# An antibody Fv against an Lrp/AsnC family regulator

## The starting interface

The starting design is an antibody Fv modelled against helices and a neighbouring strand of an Lrp/AsnC family transcriptional regulator from Candidatus Bathyarchaeota. All structures and outcomes here are computed, and none has been confirmed by experiment.

Target sequence: MPIAFVLINAEIGSEGEVLQALRDIEGIEEAYSVYGVYDIVAKVKAESMDKLKDIVTWRIRRLNKVRSTLTMIVIEEMQR

Starting design: VH: EVQLQQSGTVLARPGASVKMSCKASGYVFAENDNHWVKQRPGQGLEWIGTILQQEGFTSYNQKFKGKAKLTAVTSASTAYMEVSSLTNEDSAVYYCTRDEWTGGELFDYWGQGTSVTVSS VL: DVLMTQTPLSLPVSLGDQASISCRSSQSLKGSNGVNLLEWYLQKPGQSPKLLIYKGSERASGVPDRFSGSGSGTDFTLKISRVEAEDLGVYYCFQDFEKATFGGGTKLEIK

Here is the predicted structure of the unmutated complex.
């Protein structure tokens, strides 16, 4: 199943609100408030590449108070 | 000033393809998304698809998958749409429009439209 | 796919009348944080469409306050409190919750 990490910047003071809103989006496995250039990192997992792109386009980028996003598609996952 | 300048009228034969352009100015092209909308004569608006210009992601109305192809050239601030295997049903005005998605407003600026006529 | 149904198809009015246009979706358009992903556009004859209302009820920049949007979930209404000649044209509702869909349009025209 395709996986992506989406880096998110929120409007100042809205980081917690955006983080909470991500819980309601199907396909988001994990999300974290982080320290750095971006405010939030979300792990997105979907049944197809098209669905993963649609989650970014129509769920994440349509959230109120999201200022910018950057998407990184996972090519390979570490074996344990 | 935000402007979207679309390419000129196209007269095409059935079975051919047409590639139209939408040149943007007055904003940072890569930080916005672009959408395409079809309108047949005397009919309503139909959403075709979008391209996330920074990431290159495309999302299509299922009706237009395989019919329309969206691309963009960021260095030229230009979005393109190619419509293939033309039939009479493809005769329409095609609009490009900007999605300034961070403000919550969708389709705040529209191009003037490109008229495509498919005739035997 | 989300179906968008507009009523009426045609709305004849006199100048100065109140006009009301309905848009109904086949599923709720409420996003994750309760924001309705519903817009209204006006297309005047020979022109490109113009945004009027976004998020169900917010007026776009430069839109007169005689335009108001209301509703939530699946049922939305656009009202024009006092119709002017410049308001004539075709009104479309639009959703961007599940990809994107325009309604069928409502033509506002003089009696």
């Amino acid at each position: 199943m395709p996986i992506a990490f989406v880096l998110i910047n929120a409007e100042i003071g809205s980081e917690g609100e955006v983080l909470q809103a991500l819980r309601d989006i199907e396909g988001i496995e994990e999300a974290y408030s982080v320290y750095g250039v971006y405010d939030i990192v979300a792990k997105v997992k979907a049944e197809s590449m098209d669905k993963l792109k649609d989650i970014v386009t129509w769920r994440i980028r349509r959230l109120n108070k999201v200022r910018s996003t950057l998407t990184m598609i996972v090519i390979e996952e570490m074996q344990r | 000033e935000v402007q979207l300048q679309q390419s000129g009228t196209v007269l095409a034969r059935p079975g051919a393809s047409v590639k139209m352009s939408c040149k943007a100015s007055g904003y940072v092209f890569a930080e916005n998304d672009n959408h395409w909308v079809k309108q047949r004569p005397g009919q309503g608006l139909e959403w075709i698809g979008t391209i996330l210009q920074q990431e290159g992601f495309t999302s299509y109305n299922q009706k237009f998958k395989g019919k329309a192809k969206l691309t963009a050239v960021t260095s030229a601030s230009t979005a393109y749409m190619e419509v293939s295997s033309l039939t009479n049903e493809d005769s329409a005005v095609y609009y490009c429009t900007r999605d300034e998605w961070t403000g919550g407003e969708l389709f705040d600026y529209w191009g003037q439209g490109t008229s495509v006529t498919v005739s035997s | 796919d989300v179906l968008m149904t507009q009523t009426p198809l045609s709305l004849p009015v006199s100048l100065g009348d109140q006009a009301s246009i309905s848009c109904r979706s086949s599923q709720s358009l409420k996003g994750s944080n309760g924001v309705n992903l519903l817009e209204w556009y006006l297309q005047k004859p020979g022109q490109s469409p113009k945004l009027l209302i976004y998020k169900g009820s917010e007026r776009a920049s430069g839109v007169p306050d005689r335009f108001s949007g209301s509703g939530s979930g699946t049922d939305f209404t656009l009202k024009i409190s006092r119709v002017e000649a410049e308001d004539l044209g075709v009104y479309y509702c639009f959703q961007d919750f599940e990809k994107a869909t325009f309604g069928g349009g409502t033509k506002l025209e003089i009696k």

The prefixes H: and L: mark the binder's heavy and light chains, each numbered sequentially. Target residues have no prefix.

The target's Trp58 rests among residues of both chains, including H:Trp47, H:Thr50 and L:Lys99. Nearby arginines form salt bridges: Arg59 with L:Glu98, Arg61 with H:Asp33, and Arg62 with H:Asp99 and L:Asp96. CDR-H2 reaches the strand at Thr71, while CDR-L1 lies beside Asn64. Each round starts from the best design so far and is compared with it, and only improvements are carried forward.

## CDR-H2 and the CDR1 loops

Round 1 puts alanine in place of H:Asp33, tryptophan in place of H:Phe57 and isoleucine in place of L:Leu37. This variant is predicted to bind the target worse. Tryptophan extends the CDR-H2 packing to Met49 and Ile73, but alanine cannot form the Arg61 salt bridge, and isoleucine loses a faint contact with Arg62. The missing charge pair is a plausible cause, although no change is isolated.

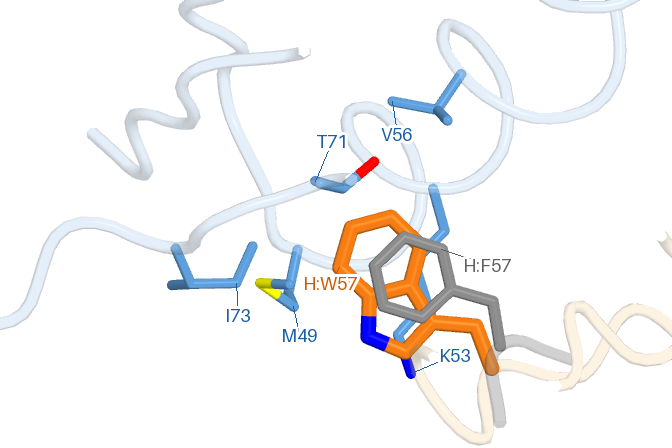
Tryptophan (orange) in place of H:Phe57 (gray), with target residues Met49, Lys53, Val56, Thr71 and Ile73 (blue). Throughout, dashed lines are the polar contacts of just the one model drawn; the text follows the consensus of the predictions, so the two can differ.

With tyrosine in place of H:Phe57 in round 2, the modelled interface binds worse. Phenylalanine lies against Lys53, Val56 and Thr71. Tyrosine loses Val56, and elsewhere L:Val35 leaves Asn64. The added hydroxyl may fit poorly on this largely nonpolar patch.

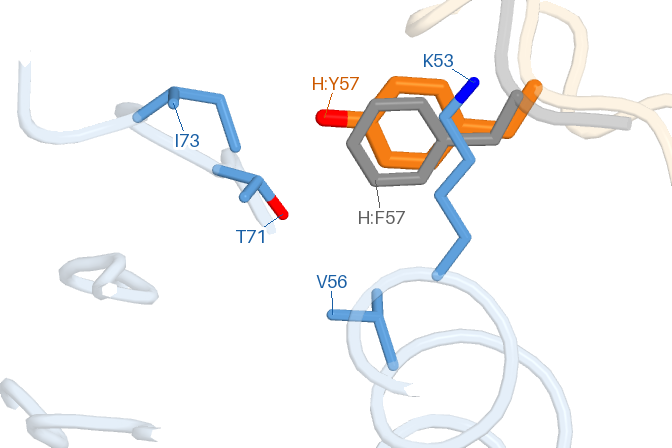
Tyrosine in place of H:Phe57, beside Lys53, Val56, Thr71 and Ile73.

Round 3 combines leucine in place of H:Phe57 with asparagine in place of L:Ser32. The prediction places it below the best design so far. Leucine keeps Lys53 and Thr71 but misses Val56, while asparagine, like serine, only skims the surface around Ala21. Neither side chain gains a firm contact, and their effects cannot be separated.

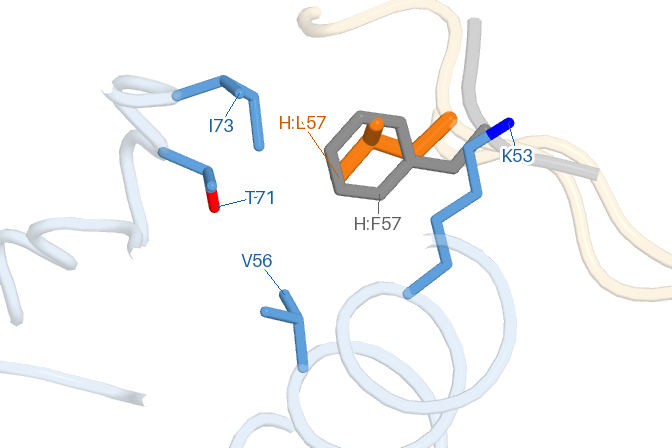
Leucine in place of H:Phe57, beside Lys53, Val56, Thr71 and Ile73.

## The loops around Arg59, Arg61 and Arg62

Serine in place of L:Glu98, in round 4, leaves predicted affinity about the same. The salt bridge from CDR-L3 to Arg59 disappears, and serine makes no lasting contact. That pair apparently contributes little, as is common when water competes for charged groups. The starting design stands.

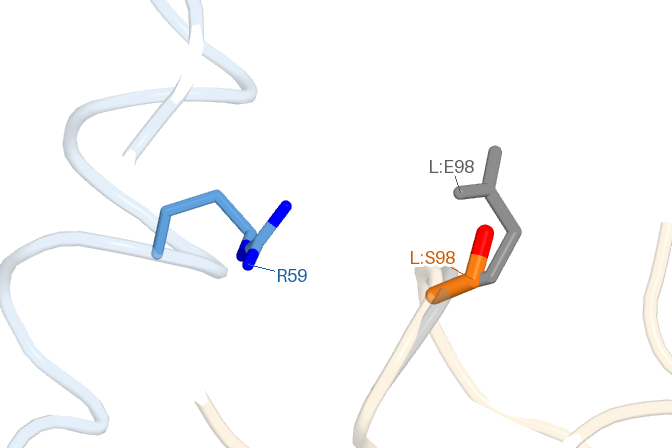
Serine in place of L:Glu98, near Arg59.

Round 5 puts asparagine in place of H:Gln54, leucine in place of H:Trp101 and tyrosine in place of L:Phe97. The variant is expected to bind better, and all three changes are kept. Asparagine hydrogen-bonds to the backbone of Thr69, a residue that glutamine only brushes. In CDR-H3, leucine retains Arg61 and trades Val66 and Ser68 for Arg67. Tyrosine meets Arg59 as phenylalanine does. The new hydrogen bond may help, but the gain belongs to the combination.

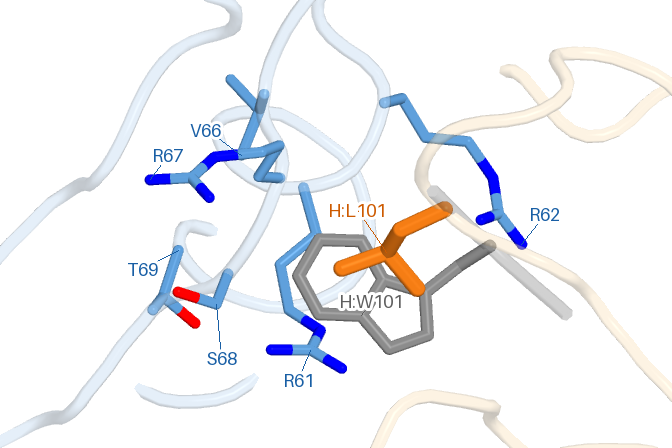
Leucine in place of H:Trp101, with Arg61, Arg62 and Val66 through Thr69.

With tyrosine in place of H:Leu52 and glycine in place of H:Asp99 in round 6, computed binding is weaker. Tyrosine stays on Arg61 and exchanges Thr57 packing for a hydrogen bond to the Thr69 backbone. Glycine removes a salt bridge to Arg62 and may loosen CDR-H3. Either change could be responsible.

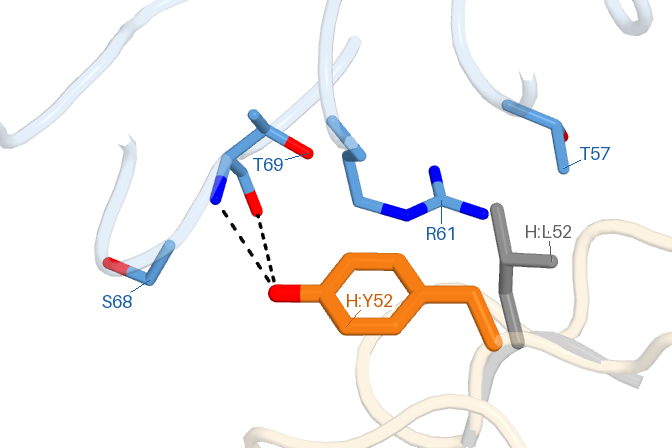
Tyrosine in place of H:Leu52, with Thr57, Arg61, Ser68 and Thr69.

Round 7 puts glutamate in place of H:Asp33. The prediction places it above the best design so far, and it is carried forward. Aspartate pairs only with Arg61, whereas glutamate lies along Arg61 and forms salt bridges with both it and Arg62. The extra methylene probably gives this CDR-H1 carboxylate the reach to serve both arginines, outweighing losses that include the H:Glu55 salt bridge to Arg61.

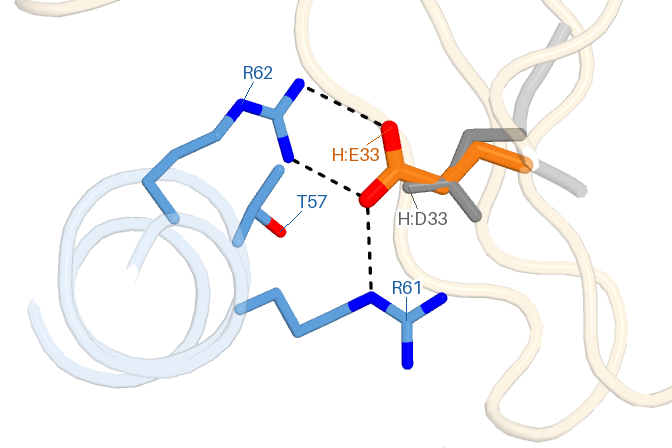
Glutamate in place of H:Asp33, with Thr57, Arg61 and Arg62.

Round 8 puts serine in place of L:Asp96, phenylalanine in place of L:Tyr97 and proline in place of L:Lys99. These CDR-L3 changes compromise predicted affinity. Serine offers Arg62 a hydrogen bond instead of a salt bridge, and H:Glu33 also loses its pairing with that arginine. Phenylalanine holds Arg59, while proline largely withdraws from Trp58. Poorer charge compensation at Arg62 is one likely contributor.

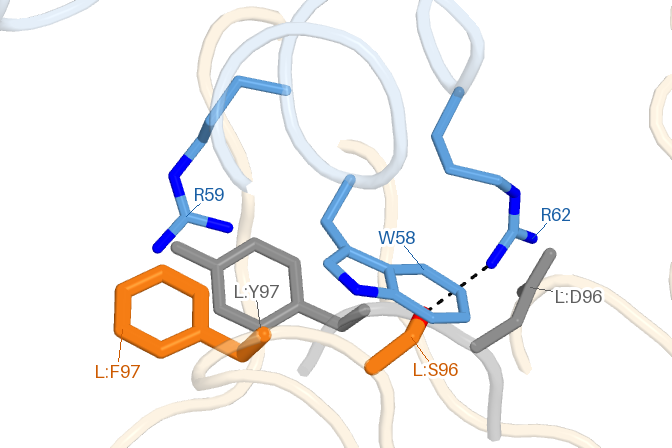
Serine in place of L:Asp96 and phenylalanine in place of L:Tyr97, with Trp58, Arg59 and Arg62.

## The rim of the interface

Round 9 pairs isoleucine in place of H:Phe57 with glutamine in place of L:Glu98. This variant is predicted to bind better, and both changes stay. Isoleucine retains Lys53, Thr71 and Ile73 but not Val56, and glutamine gives up the Arg59 salt bridge. These local losses do not explain the gain. A small shift in seating might, since H:Ser59 regains a hydrogen bond to Asp54, H:Lys65 pairs with Asp50 and L:Asp96 meets Trp58.

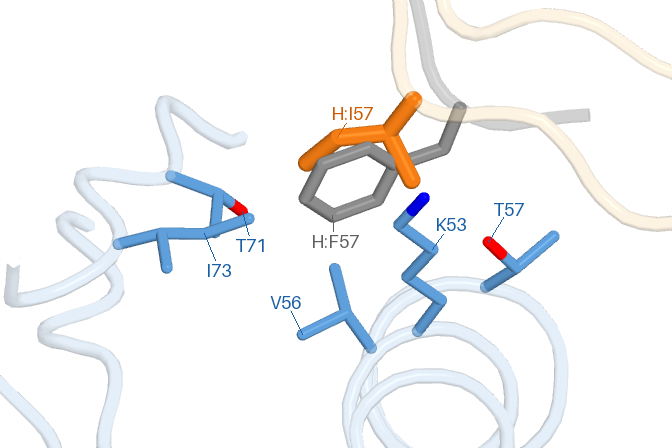
Isoleucine in place of H:Phe57, with Lys53, Val56, Thr57, Thr71 and Ile73.

With aspartate in place of H:Glu31 in round 10, the modelled interface binds about as well. Glutamate grazes Arg61 and Ser68, and aspartate only Arg61, so this CDR-H1 position seems too peripheral for the shortening to matter.

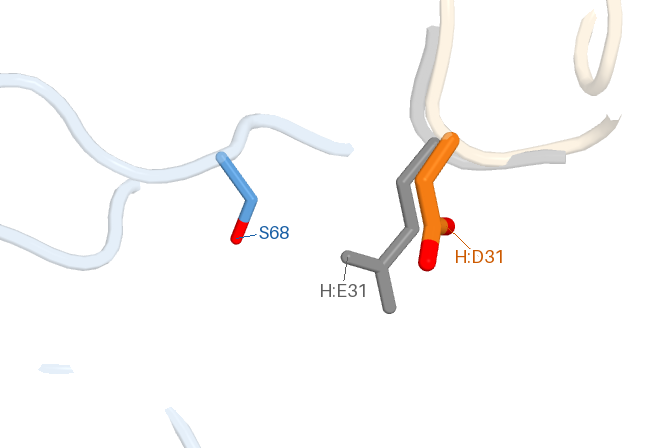
Aspartate in place of H:Glu31, near Ser68.

Round 11 puts glycine in place of H:Thr102 and valine in place of L:Ser32. The prediction places it roughly level with the best design so far. Glycine exchanges a marginal Arg67 contact for a backbone-to-backbone hydrogen bond with Val66. Valine settles against Ala21, Asp24, Ile25 and Leu63, which serine hardly reaches. The closer contacts bring no evident benefit, and neither change is kept.

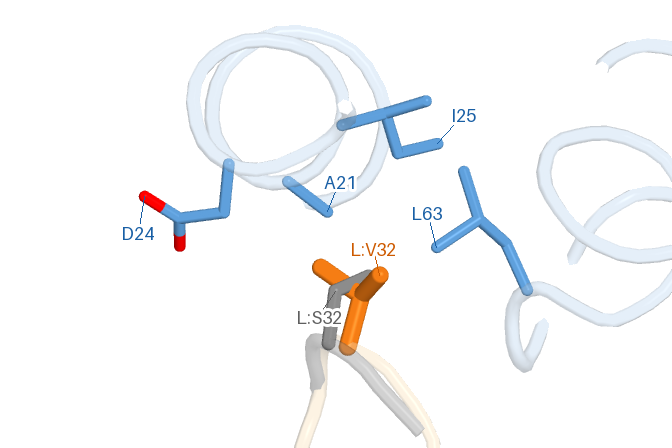
Valine in place of L:Ser32, with Ala21, Asp24, Ile25 and Leu63.

In round 12, aspartate in place of H:Glu55 and arginine in place of L:Ser32 together lower predicted affinity. Aspartate keeps the hydrogen bond to the Thr71 backbone but loses Leu70. Arginine rests against Asp24 without forming a salt bridge. Packing on Arg62, Asn64 and Arg67 is lost elsewhere, suggesting that the pair disturbs the wider fit.

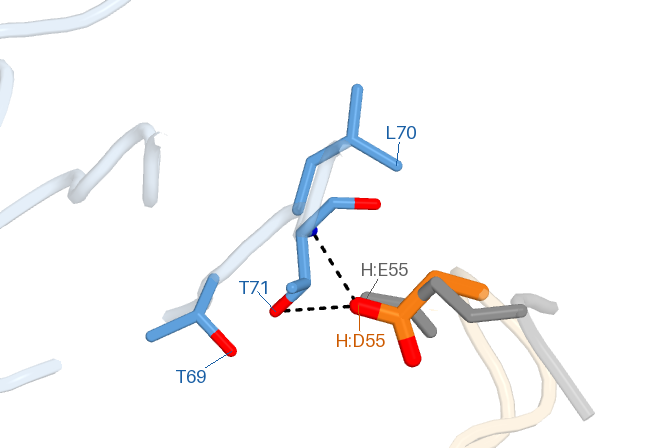
Aspartate in place of H:Glu55, with Thr69, Leu70 and Thr71.

## The light-chain side

Round 13 puts isoleucine in place of L:Tyr97, and the variant is expected to bind worse. Tyrosine lies against Arg59 and hydrogen-bonds to it through its own backbone. Isoleucine loses both interactions and only brushes Trp58. Phenylalanine also supports them, so a flat aromatic ring probably suits this arginine better than a branched chain.

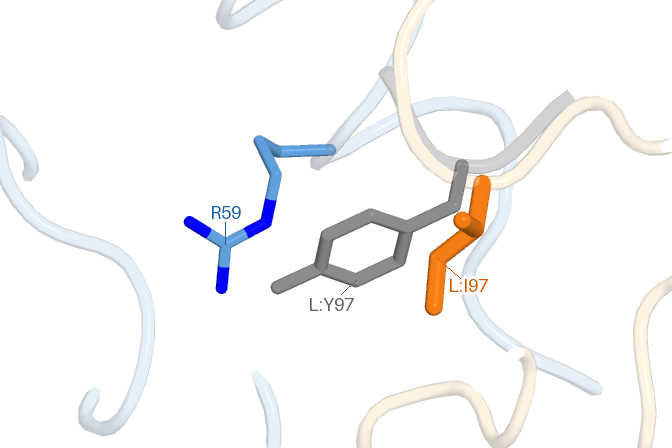
Isoleucine in place of L:Tyr97, near Arg59.

With glutamate in place of L:Leu37 in round 14, computed binding is far weaker. By this stage the CDR-L1 leucine rests against Arg62, whereas glutamate finds no stable partner despite its complementary charge. Arg62 already pairs with H:Glu33, H:Asp99 and L:Asp96, so another carboxylate may repel these acids or be partly buried without compensation.

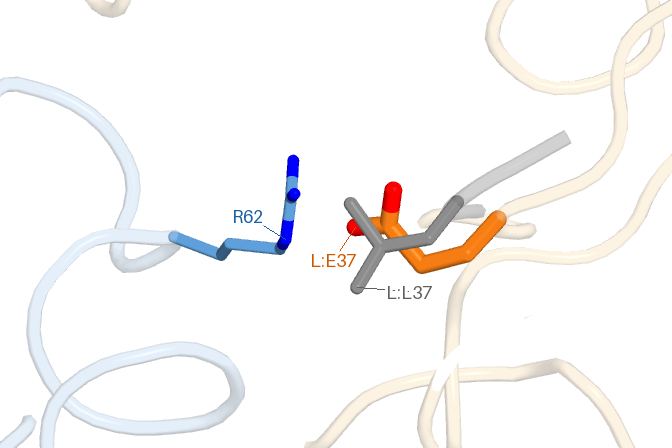
Glutamate in place of L:Leu37, near Arg62.

Round 15 puts aspartate in place of H:Glu31, glutamine in place of L:Asn33 and arginine in place of L:Lys99. The prediction is about level with the best design so far, which is retained. Aspartate again stays peripheral. Glutamine firms up faint contacts with Leu63 and Asn64, reaches Ala21 and hydrogen-bonds to the Asn64 backbone. Arginine keeps Trp58 and adds a salt bridge to Asp54. These gains may be offset as L:Val35 leaves Asn64.

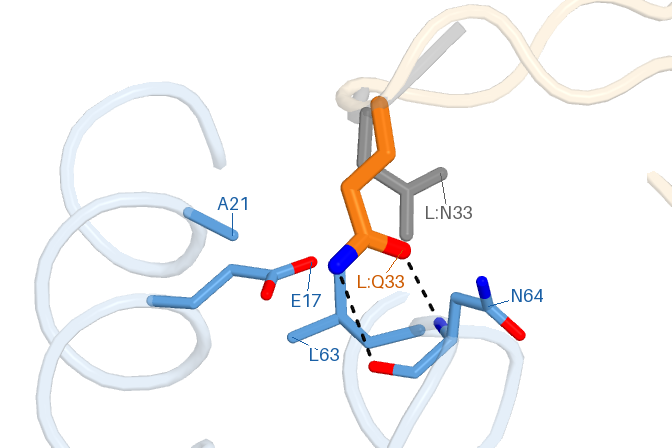
Glutamine in place of L:Asn33, with Glu17, Ala21, Leu63 and Asn64.

Round 16 puts tyrosine in place of L:Ser32, threonine in place of L:Val35 and isoleucine in place of L:Asp96. The changes compromise predicted affinity. Tyrosine gains packing on Ala21 and Asp24, but threonine loses Asn64. Isoleucine still touches Trp58 and Arg62 yet cannot pair with the arginine's charge. That loss echoes round 8, though neither round isolates it.

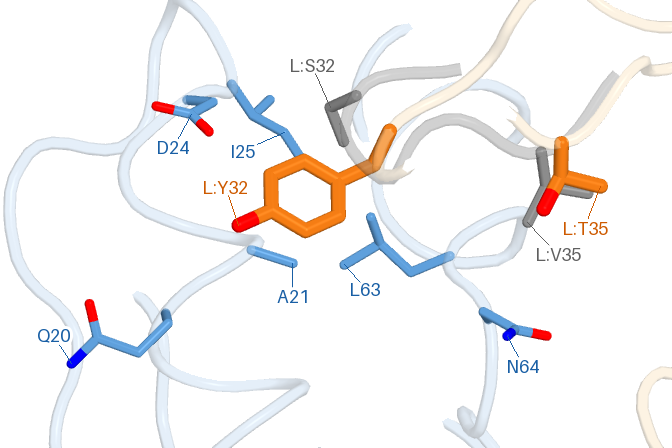
Tyrosine in place of L:Ser32 and threonine in place of L:Val35, with Ala21, Asp24, Asn64 and their neighbours.

## The whole interface

The best design overall comes from round 9 and is predicted to bind far better than the start. It carries H:Glu33, H:Asn54, H:Ile57, H:Leu101, L:Tyr97 and L:Gln98, and its interface is modelled with confidence.

Final design: VH: EVQLQQSGTVLARPGASVKMSCKASGYVFAENENHWVKQRPGQGLEWIGTILQNEGITSYNQKFKGKAKLTAVTSASTAYMEVSSLTNEDSAVYYCTRDELTGGELFDYWGQGTSVTVSS VL: DVLMTQTPLSLPVSLGDQASISCRSSQSLKGSNGVNLLEWYLQKPGQSPKLLIYKGSERASGVPDRFSGSGSGTDFTLKISRVEAEDLGVYYCFQDYQKATFGGGTKLEIK

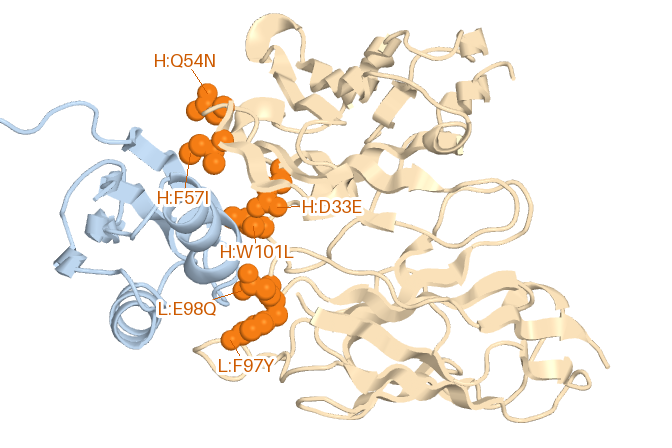
The final complex, with the target pale blue, the binder pale orange and side chains that differ from the start as orange spheres.

The predictions favor a binder that surrounds Trp58 and places acids precisely around Arg61 and Arg62. H:His35, H:Trp47, H:Thr50, H:Ser59 and CDR-L3 supply the tryptophan's packing. Among the acids, the longer reach of H:Glu33 has the clearest support, while the case for H:Asp99 and L:Asp96 rests on combined changes. Arg59 appears to need an aromatic ring at L:97 more than a charge at L:98. Along the strand, the favored combination is H:Asn54 and H:Glu55, both able to hydrogen-bond to its backbone, with nonpolar H:Ile57 and H:Leu101.

The predictions argue most strongly against glutamate in place of the nonpolar L:Leu37, and also against tyrosine at H:57, isoleucine at L:97 and combinations that remove the central acids. Designs with extra contacts near Ala21 show no predicted gain, so the fit around Trp58 and the arginines takes priority over a larger footprint.